The target was an SH3 domain-containing protein from Cyanophyceae, possibly a single domain of it, with the sequence: MNAPVKVRVIEAYTTPYPNPVKFEVGEQVSLGQRDDEYPGWIWVTASGGKEGWAPEVLLDIDASGSRATALETYSARELNTHEEEILTVYRELNEWYWVCNADGQMGWVPIKTVTRL

The starting binder was a nanobody with the sequence: QVQLQESGGGLVQPGGSLRLSCAASGFTSSNIIVGWFRQAPGKEREFVAASYSAYGFTNYADSVKGRFTISTDNAKNTVYLQMNSLNSGDTAVYYCAAMKPRRYVRLTESDFDYWGQGTQVTVSS

Folding the sequences together gives this model.
Amino acid sequence: MNAPVKVRVIEAYTTPYPNPVKFEVGEQVSLGQRDDEYPGWIWVTASGGKEGWAPEVLLDIDASGSRATALETYSARELNTHEEEILTVYRELNEWYWVCNADGQMGWVPIKTVTRL
Amino acid sequence: QVQLQESGGGLVQPGGSLRLSCAASGFTSSNIIVGWFRQAPGKEREFVAASYSAYGFTNYADSVKGRFTISTDNAKNTVYLQMNSLNSGDTAVYYCAAMKPRRYVRLTESDFDYWGQGTQVTVSS
Repeated sequence: MNAPVKVRVIEAYTTPYPNPVKFEVGEQVSLGQRDDEYPGWIWVTASGGKEGWAPEVLLDIDASGSRATALETYSARELNTHEEEILTVYRELNEWYWVCNADGQMGWVPIKTVTRL
Repeated sequence: QVQLQESGGGLVQPGGSLRLSCAASGFTSSNIIVGWFRQAPGKEREFVAASYSAYGFTNYADSVKGRFTISTDNAKNTVYLQMNSLNSGDTAVYYCAAMKPRRYVRLTESDFDYWGQGTQVTVSS
């Protein structure tokens, strides 16, 4: 594994999605709208009725376009951030980073709210 | 199809309290953000508070933190704004607004798709 990328928060982010959708590899989900601003994010509804944004590349979408099977286990959890906070980047998908903060919490943050160190 | 109706505005003394209501109808999804904006005479409309329809999420403008509380009654499809410790700077028309889910939410006026007519709040001695 390469040395972890660190970023500094330049604009605080507050998530509006406190109950993030989660799904397991092989789980079927229902699909909604794709986001107009951030390509590759699609609205999903998982078992139990939770909804949220997921990267389309993690989904094997059926012929109808209304359902998909998850290709990997996923959480839509987002982190609340504060300016000048240092985050460690683990993954980049569709203009969002999957990061870890100093408290060991993991979640998505928008790339445009941070700068590489 | 989507309709938002504010109520509860009025005249109140400094230090007093007021509760605004926003009745919402016509939404096809329970995953919406409902917020409050306000506009004082001669000023831009500004963000006050927002609630995600799921229980527990809130966001407040710095000028109202600790004094205002947003809450929801899902059975009535109603969002409330409890305003305490009011001062003359809180005098404005208050608007209820709503948006559909977005991948990146900024809580700015341009993100909100639906707007109510507004209710006047006046703080004067």

The site combined an aromatic cluster (target Tyr38, Trp41, Trp43, Trp53 and Trp96), acidic residues including Asp35, Glu37 and Glu78, and a stretch from Thr14 to Asn19 containing Pro16, Tyr17 and Pro18. The nanobody met it with CDR3, spanning Pro101 to Arg106 at the interface, and with CDR2, whose Tyr52 and Phe57 lay against target Pro16. Numbering is sequential along each chain and follows no antibody scheme.

All structures and outcomes here are predictions from a structural model, plausible but untested by experiment. Each variant was compared with the parent sequence, the best design up to that point, and its mutations were dropped unless it became the new parent.

## Tyr104Lys

In our computational screen, Tyr104Lys was predicted to weaken binding greatly. The CDR3 tyrosine had hydrogen-bonded to target Glu11 and nestled among Tyr13, Tyr38, Pro110 and Lys112. With lysine, the complex could not be modelled reliably. A flexible, charged chain was presumably a poor substitute for a flat ring in these largely nonpolar surroundings.

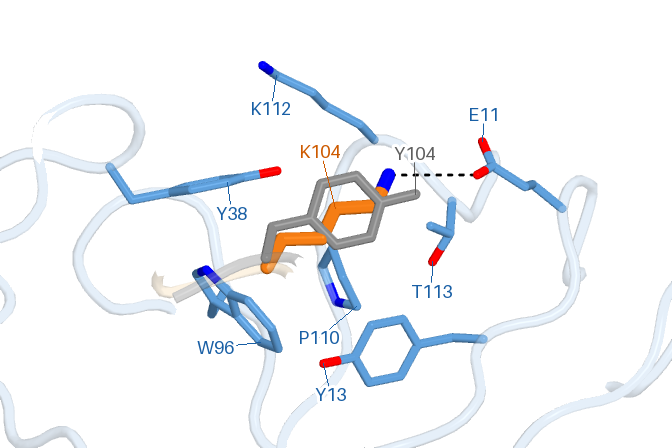
Tyr104Lys, with the old side chain in gray, the new one in orange and target residues, including Glu11, Tyr13, Tyr38 and Lys112, in blue. The close-ups each come from a single predicted structure, whose polar contacts are dashed; the text counts only contacts that most of the models share.

## Pro101Val + Arg103Tyr + Tyr104Phe

With Pro101Val + Arg103Tyr + Tyr104Phe present, the binder's hold was expected to loosen sharply. Binder Pro101 had rested on target Trp43, while Arg103 had run between Tyr38, Trp41, Trp53 and Trp96 and formed a salt bridge with Glu78. The variant gave up that charge and the Tyr104 hydroxyl, but its placement was too uncertain to apportion blame.

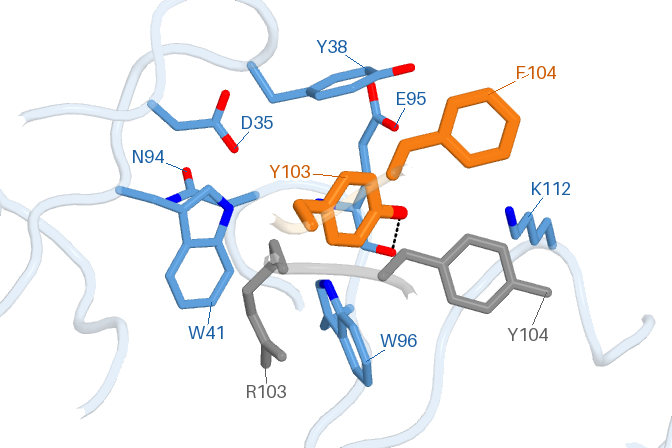
Arg103Tyr and Tyr104Phe near target Asp35, Tyr38, Trp41, Trp96 and Lys112.

## Ile33Val + Arg103Tyr

Ile33Val + Arg103Tyr was annotated, on computed evidence, as probably a far worse binder. No dependable complex emerged. Ile33, in CDR1, had made no lasting contact with the target, so suspicion fell on Tyr103, which could not supply a positive charge to target Glu78. That mutation was not tested alone, however.

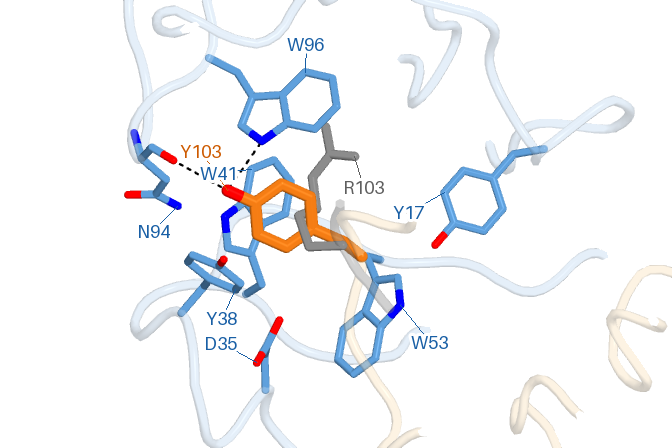
Arg103Tyr near target Asp35, Tyr38, Trp41, Trp53 and Trp96.

## Tyr52Val + Ala54Met + Asn59Thr

The screen predicted that Tyr52Val + Ala54Met + Asn59Thr would leave binding about unchanged. In CDR2, Val52 only grazed target Pro16, where the tyrosine had made fuller contact. Met54 brushed target Glu51, and position 59 stayed clear of the target. This edge of the interface appeared tolerant, although small gains and losses may have cancelled.

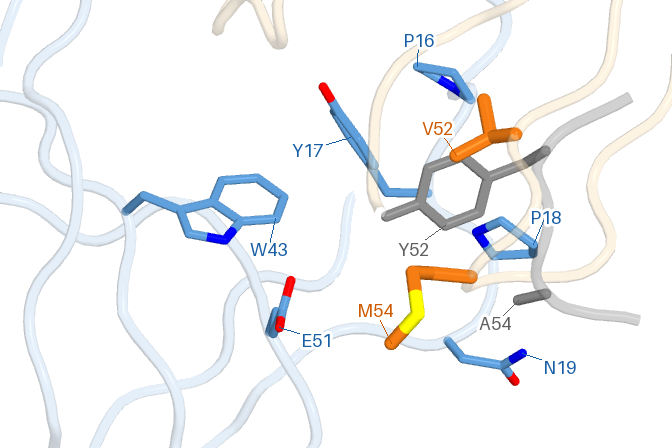
Tyr52Val and Ala54Met beside target Pro16, Tyr17, Trp43 and Glu51.

## Tyr104Ile

Once Tyr104Ile was present, the modelled hold on the target became much looser. The complex was again uncertain. Isoleucine kept a hydrophobic side chain where the ring had met target Tyr13, Tyr38 and Pro110, so hydrophobicity alone seemed insufficient. The ring's reach, flat shape or hydroxyl probably mattered.

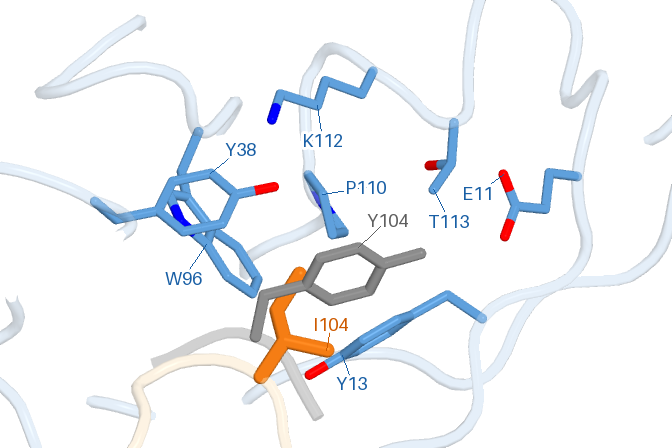
Tyr104Ile among target Glu11, Tyr13, Tyr38, Pro110 and Lys112.

## Phe57Tyr + Pro101Phe

The prediction marked Phe57Tyr + Pro101Phe as probably a neutral change. The ring at binder position 57 moved from target Pro16 to Pro18, and Phe101 lay on Trp43 as the proline had. Binder Tyr55 gained contact with target Glu51 and Tyr104 with Trp96, while Arg106 left the like-charged target Lys112. These rearrangements brought no net advantage, and the parent stayed.

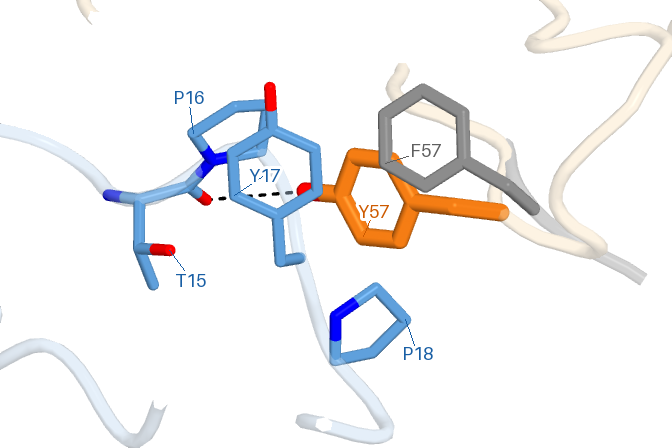
Phe57Tyr beside target Thr15, Pro16, Tyr17 and Pro18, with the old binder superimposed on the new pose.

## Tyr52Leu + Arg103Pro

In the screen, Tyr52Leu + Arg103Pro was predicted to weaken binding. The binder could not be placed with confidence. Leucine removed the ring lying against target Pro16, but a smaller residue there had already been tolerated. Proline was the likelier cause, since it could neither reach target Glu78 nor donate a backbone hydrogen bond of the kind Arg103 probably made to Asp35.

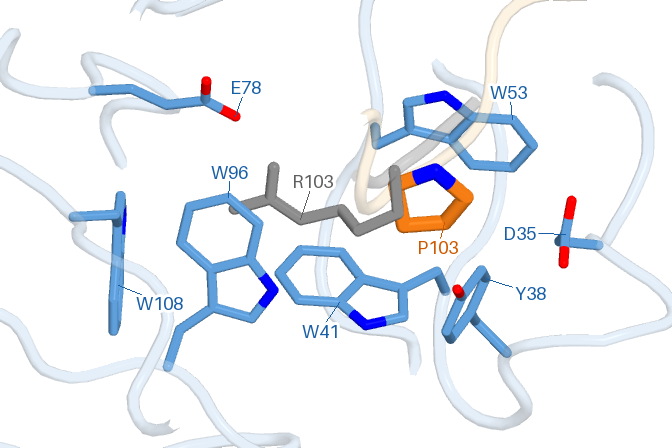
Arg103Pro near target Asp35, Trp41, Trp53, Glu78 and Trp96.

## Tyr52Asp + Tyr55Gln + Arg103Lys

With Tyr52Asp + Tyr55Gln + Arg103Lys present, the binder's hold was expected to tighten greatly, and this variant became the parent sequence. Asp52 let go of the target. Gln55 settled against target Tyr17 and formed a backbone hydrogen bond with Asn19, which Tyr55 had only skimmed.

Lys103 kept the arginine's contacts, including the backbone bond to target Asp35 and the Glu78 salt bridge. Lysine suits such a pocket because aromatic faces attract a cation and accommodate its hydrocarbon stem. The new contacts pointed toward Gln55, but the individual contributions were not separated.

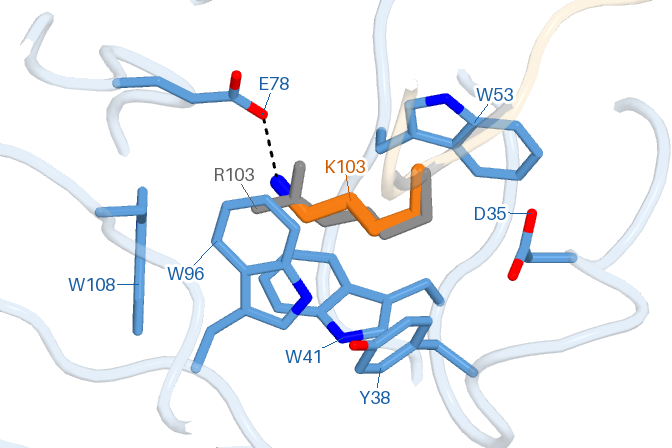
Arg103Lys among target Asp35, Tyr38, Trp41, Trp53, Glu78 and Trp96.

## Asn59Ile

Asn59Ile was noted as probably a worse binder, according to the model. Asn59 had lightly touched target Thr14, whereas isoleucine made no persistent contact. A hydrogen bond between binder Asn31 and target Glu51 also vanished, suggesting an indirect shift that the local contacts did little to explain.

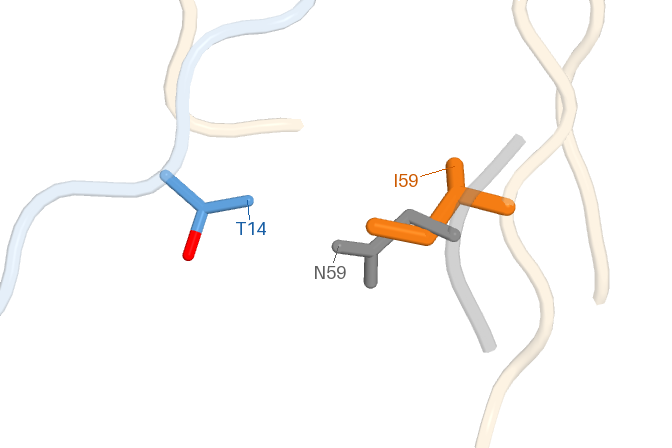
Asn59Ile beside target Thr14.

## Asn59Ile + Arg102Ser + Arg106Ala

Our screen predicted that Asn59Ile + Arg102Ser + Arg106Ala would weaken binding severely. No reliable arrangement was found. Binder Arg102 had made backbone hydrogen bonds with target Tyr17 and Trp53, and Arg106 a salt bridge with Glu37. Removing these positive charges beside an acidic surface may have compounded the cost of Ile59.

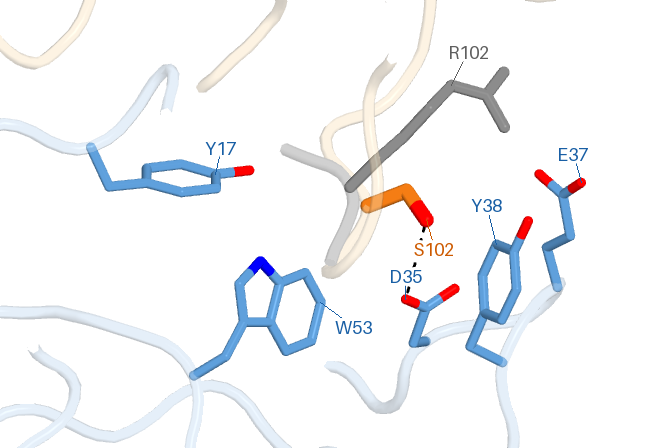
Arg102Ser near target Tyr17, Asp35, Glu37, Tyr38 and Trp53.

## Asp52Tyr

With Asp52Tyr in place, the predicted hold tightened, and the reversion was carried forward. Where aspartate had been disengaged, the restored ring lay against target Tyr17. Binder Gln55 gained a hydrogen bond to the backbone of target Glu51, while Asn31 lost its bond to that residue. Asp52 had apparently been a passenger, even a burden, in the earlier triple mutant.

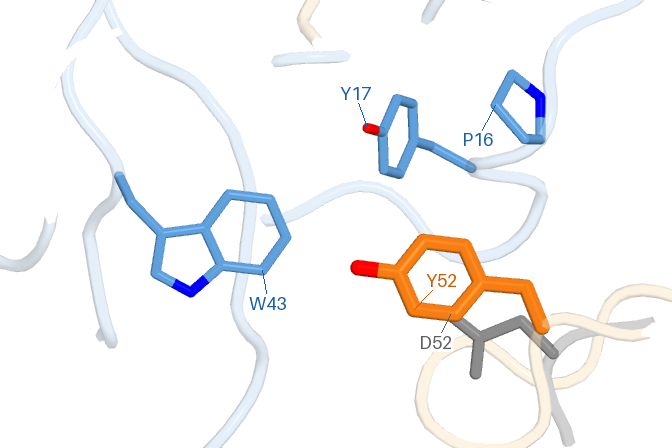
Asp52Tyr beside target Pro16, Tyr17 and Trp43.

## Lys103His

The computed verdict on Lys103His was that it probably made a worse binder. Histidine kept contact with the pocket's tryptophans and hydrogen-bonded to target Glu78 and Trp96, but lost the salt bridge and the contact with Tyr38. Binder Gln55 and Arg102 also lost their bonds to target Glu51 and Trp53, respectively. A shorter, usually neutral side chain seemed an incomplete replacement for a long cation.

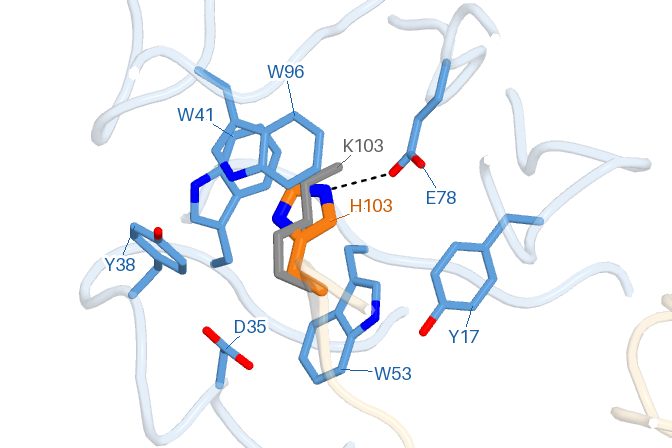
Lys103His among target Tyr38, Trp41, Trp53, Glu78 and Trp96.

## Tyr52Asp + Tyr104Asp

In our screen, Tyr52Asp + Tyr104Asp was predicted to weaken binding drastically. The complex became uncertain. Asp52 removed the ring beside target Tyr17, a known handicap, though one an earlier parent had survived. Asp104 probably cost more, putting a short, negative side chain where tyrosine had covered target Tyr13, Tyr38, Trp96 and Pro110, close to acidic Glu11.

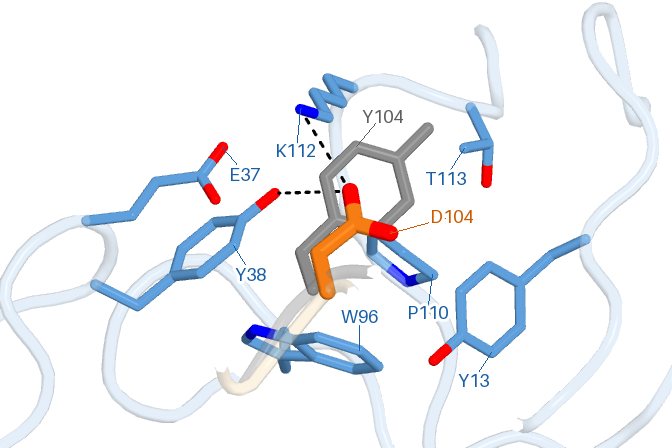
Tyr104Asp near target Tyr13, Tyr38, Trp96, Pro110 and Lys112.

## Ile32Val + Arg102Tyr

With Ile32Val + Arg102Tyr present, the binder was expected to hold more tightly, and both mutations entered the parent sequence. Position 32, in CDR1, made no stable target contact before or after. Tyr102 kept the backbone bond to target Tyr17 and spread its ring over Asp35, Glu37 and Tyr38, while Lys103 gave up its packing against Asp35.

Binder Pro101 now made backbone hydrogen bonds with target Tyr17 and Trp53, the latter formerly Arg102's partner, and Lys100 gained a salt bridge with Asp36. The ring plausibly reseated CDR3, although an indirect effect of Val32 could not be excluded.

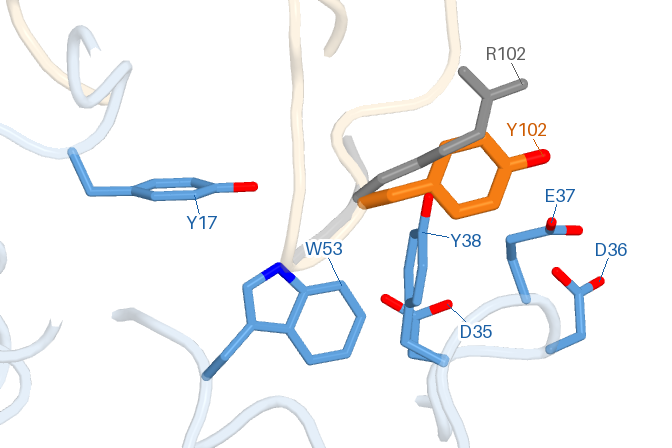
Arg102Tyr beside target Tyr17, Asp35, Asp36, Glu37 and Tyr38.

## Tyr52Ile + Gln55Tyr + Phe57Tyr

The model's annotation for Tyr52Ile + Gln55Tyr + Phe57Tyr was that it probably bound far worse. Ile52 still met target Tyr17. Tyr55 lay against Trp43 and Glu51, hydrogen-bonding to the latter, but abandoned the glutamine's contacts with Tyr17 and Asn19. Tyr57 kept the target's Pro16 and Pro18 but lost Thr14 and Thr15, and binder Pro101 lost its backbone bonds. Together the mutations seemed to unsettle both loops.

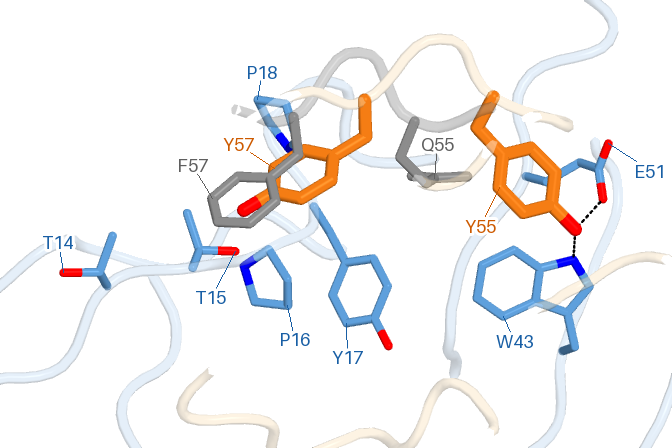
Gln55Tyr and Phe57Tyr along target Thr14 to Pro18, with Trp43 and Glu51.

## Phe57Met

In the computational screen, Phe57Met was predicted to weaken binding. Phenylalanine had covered target Thr14, Thr15, Pro16 and Pro18, whereas methionine reached only the prolines. A broad, rigid ring probably matched this stretch better than a narrow, flexible chain.

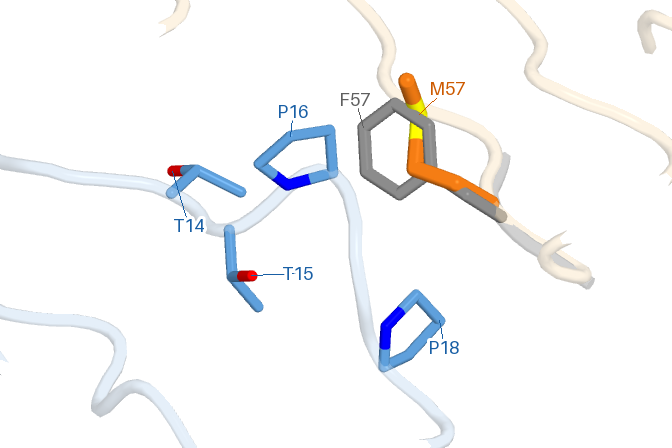
Phe57Met beside target Thr14, Thr15, Pro16 and Pro18.

## Val105Leu

When Val105Leu was present, the modelled hold loosened greatly. Leucine kept valine's contact with target Pro16 and added Tyr17. However, binder Pro101 lost its backbone bond to Tyr17, Gln55 its bond to Glu51, and Phe57 its contact with Pro18. The longer side chain seemingly acted as a wedge, displacing its neighbours.

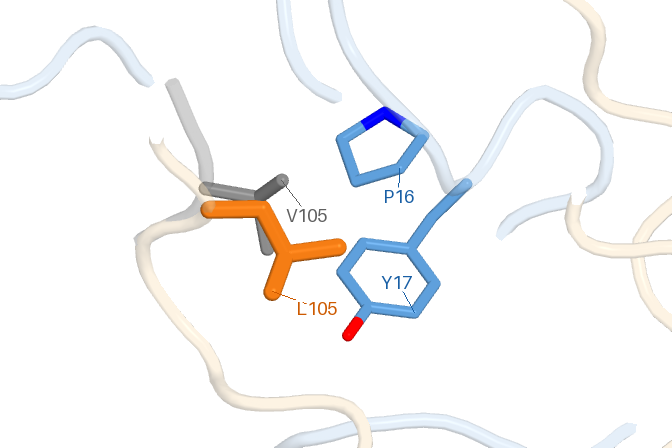
Val105Leu beside target Pro16 and Tyr17.

## Phe57Leu + Lys103Ile + Arg106Lys

By prediction, Phe57Leu + Lys103Ile + Arg106Lys was probably a much worse binder. Leu57, like methionine, lost target Thr14 and Thr15. Ile103 still touched the aromatic pocket but could not pair with Glu78. Lys106 formed a salt bridge with target Glu11, which arginine had merely approached, and binder Tyr52 gained contact with Trp43. These additions apparently failed to offset the losses.

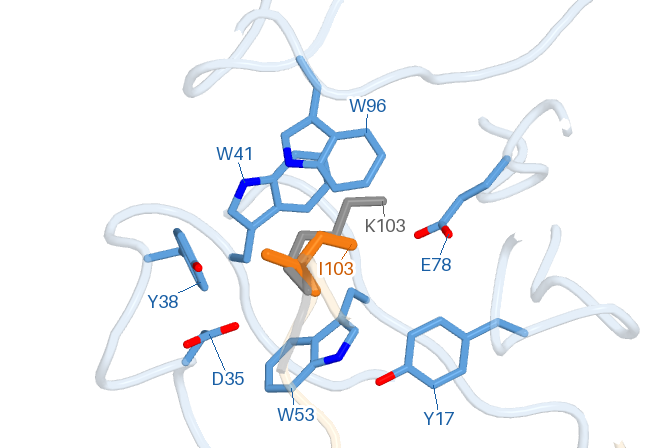
Lys103Ile among target Tyr38, Trp41, Trp53, Glu78 and Trp96.

## The resulting design

The best design carried Ile32Val + Tyr55Gln + Arg102Tyr + Arg103Lys. It was predicted to bind far better than the starting nanobody, with a confidently modelled interface.

Its sequence was: QVQLQESGGGLVQPGGSLRLSCAASGFTSSNVIVGWFRQAPGKEREFVAASYSAQGFTNYADSVKGRFTISTDNAKNTVYLQMNSLNSGDTAVYYCAAMKPYKYVRLTESDFDYWGQGTQVTVSS

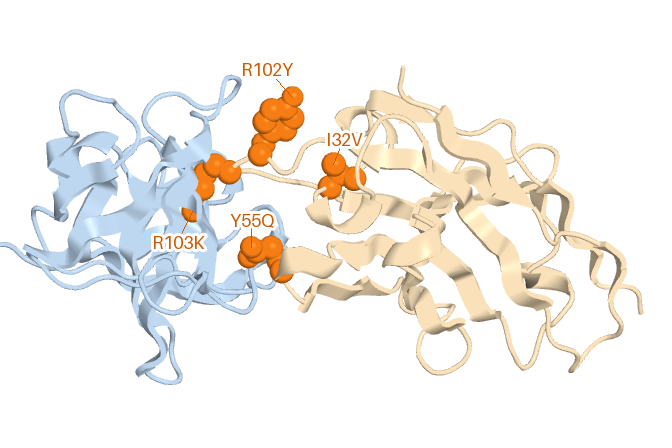
The whole final complex, with the target in pale blue, the binder in pale orange and side chains that differ from the start as orange spheres.

The predictions favored an interface centred on CDR3. Binder position 103 called for a long cation, lysine in the best design, lying among target Tyr38, Trp41, Trp53 and Trp96 and pairing with Glu78. Position 104 called for tyrosine against target Tyr13, Tyr38, Trp96 and Pro110, and position 105 for a compact valine on Pro16. Tyr102, introduced alongside Val32, covered target Asp35, Glu37 and Tyr38, supported by the backbone bonds of Pro101 and the salt bridge from Lys100 to Asp36.

In CDR2, the model preferred phenylalanine at 57 across the target's threonines and prolines, and tyrosine over aspartate at 52 beside Tyr17. Glutamine at 55, bonding to target Asn19 and Glu51, appeared in every improved design but was never tested alone. The predictions argued against neutral residues at 103, nonaromatic residues at 104 or 57, extra bulk at 105 and isoleucine at 59. New contacts were not predicted to help when they came at the expense of the Glu78 salt bridge or the backbone bonds around target Tyr17.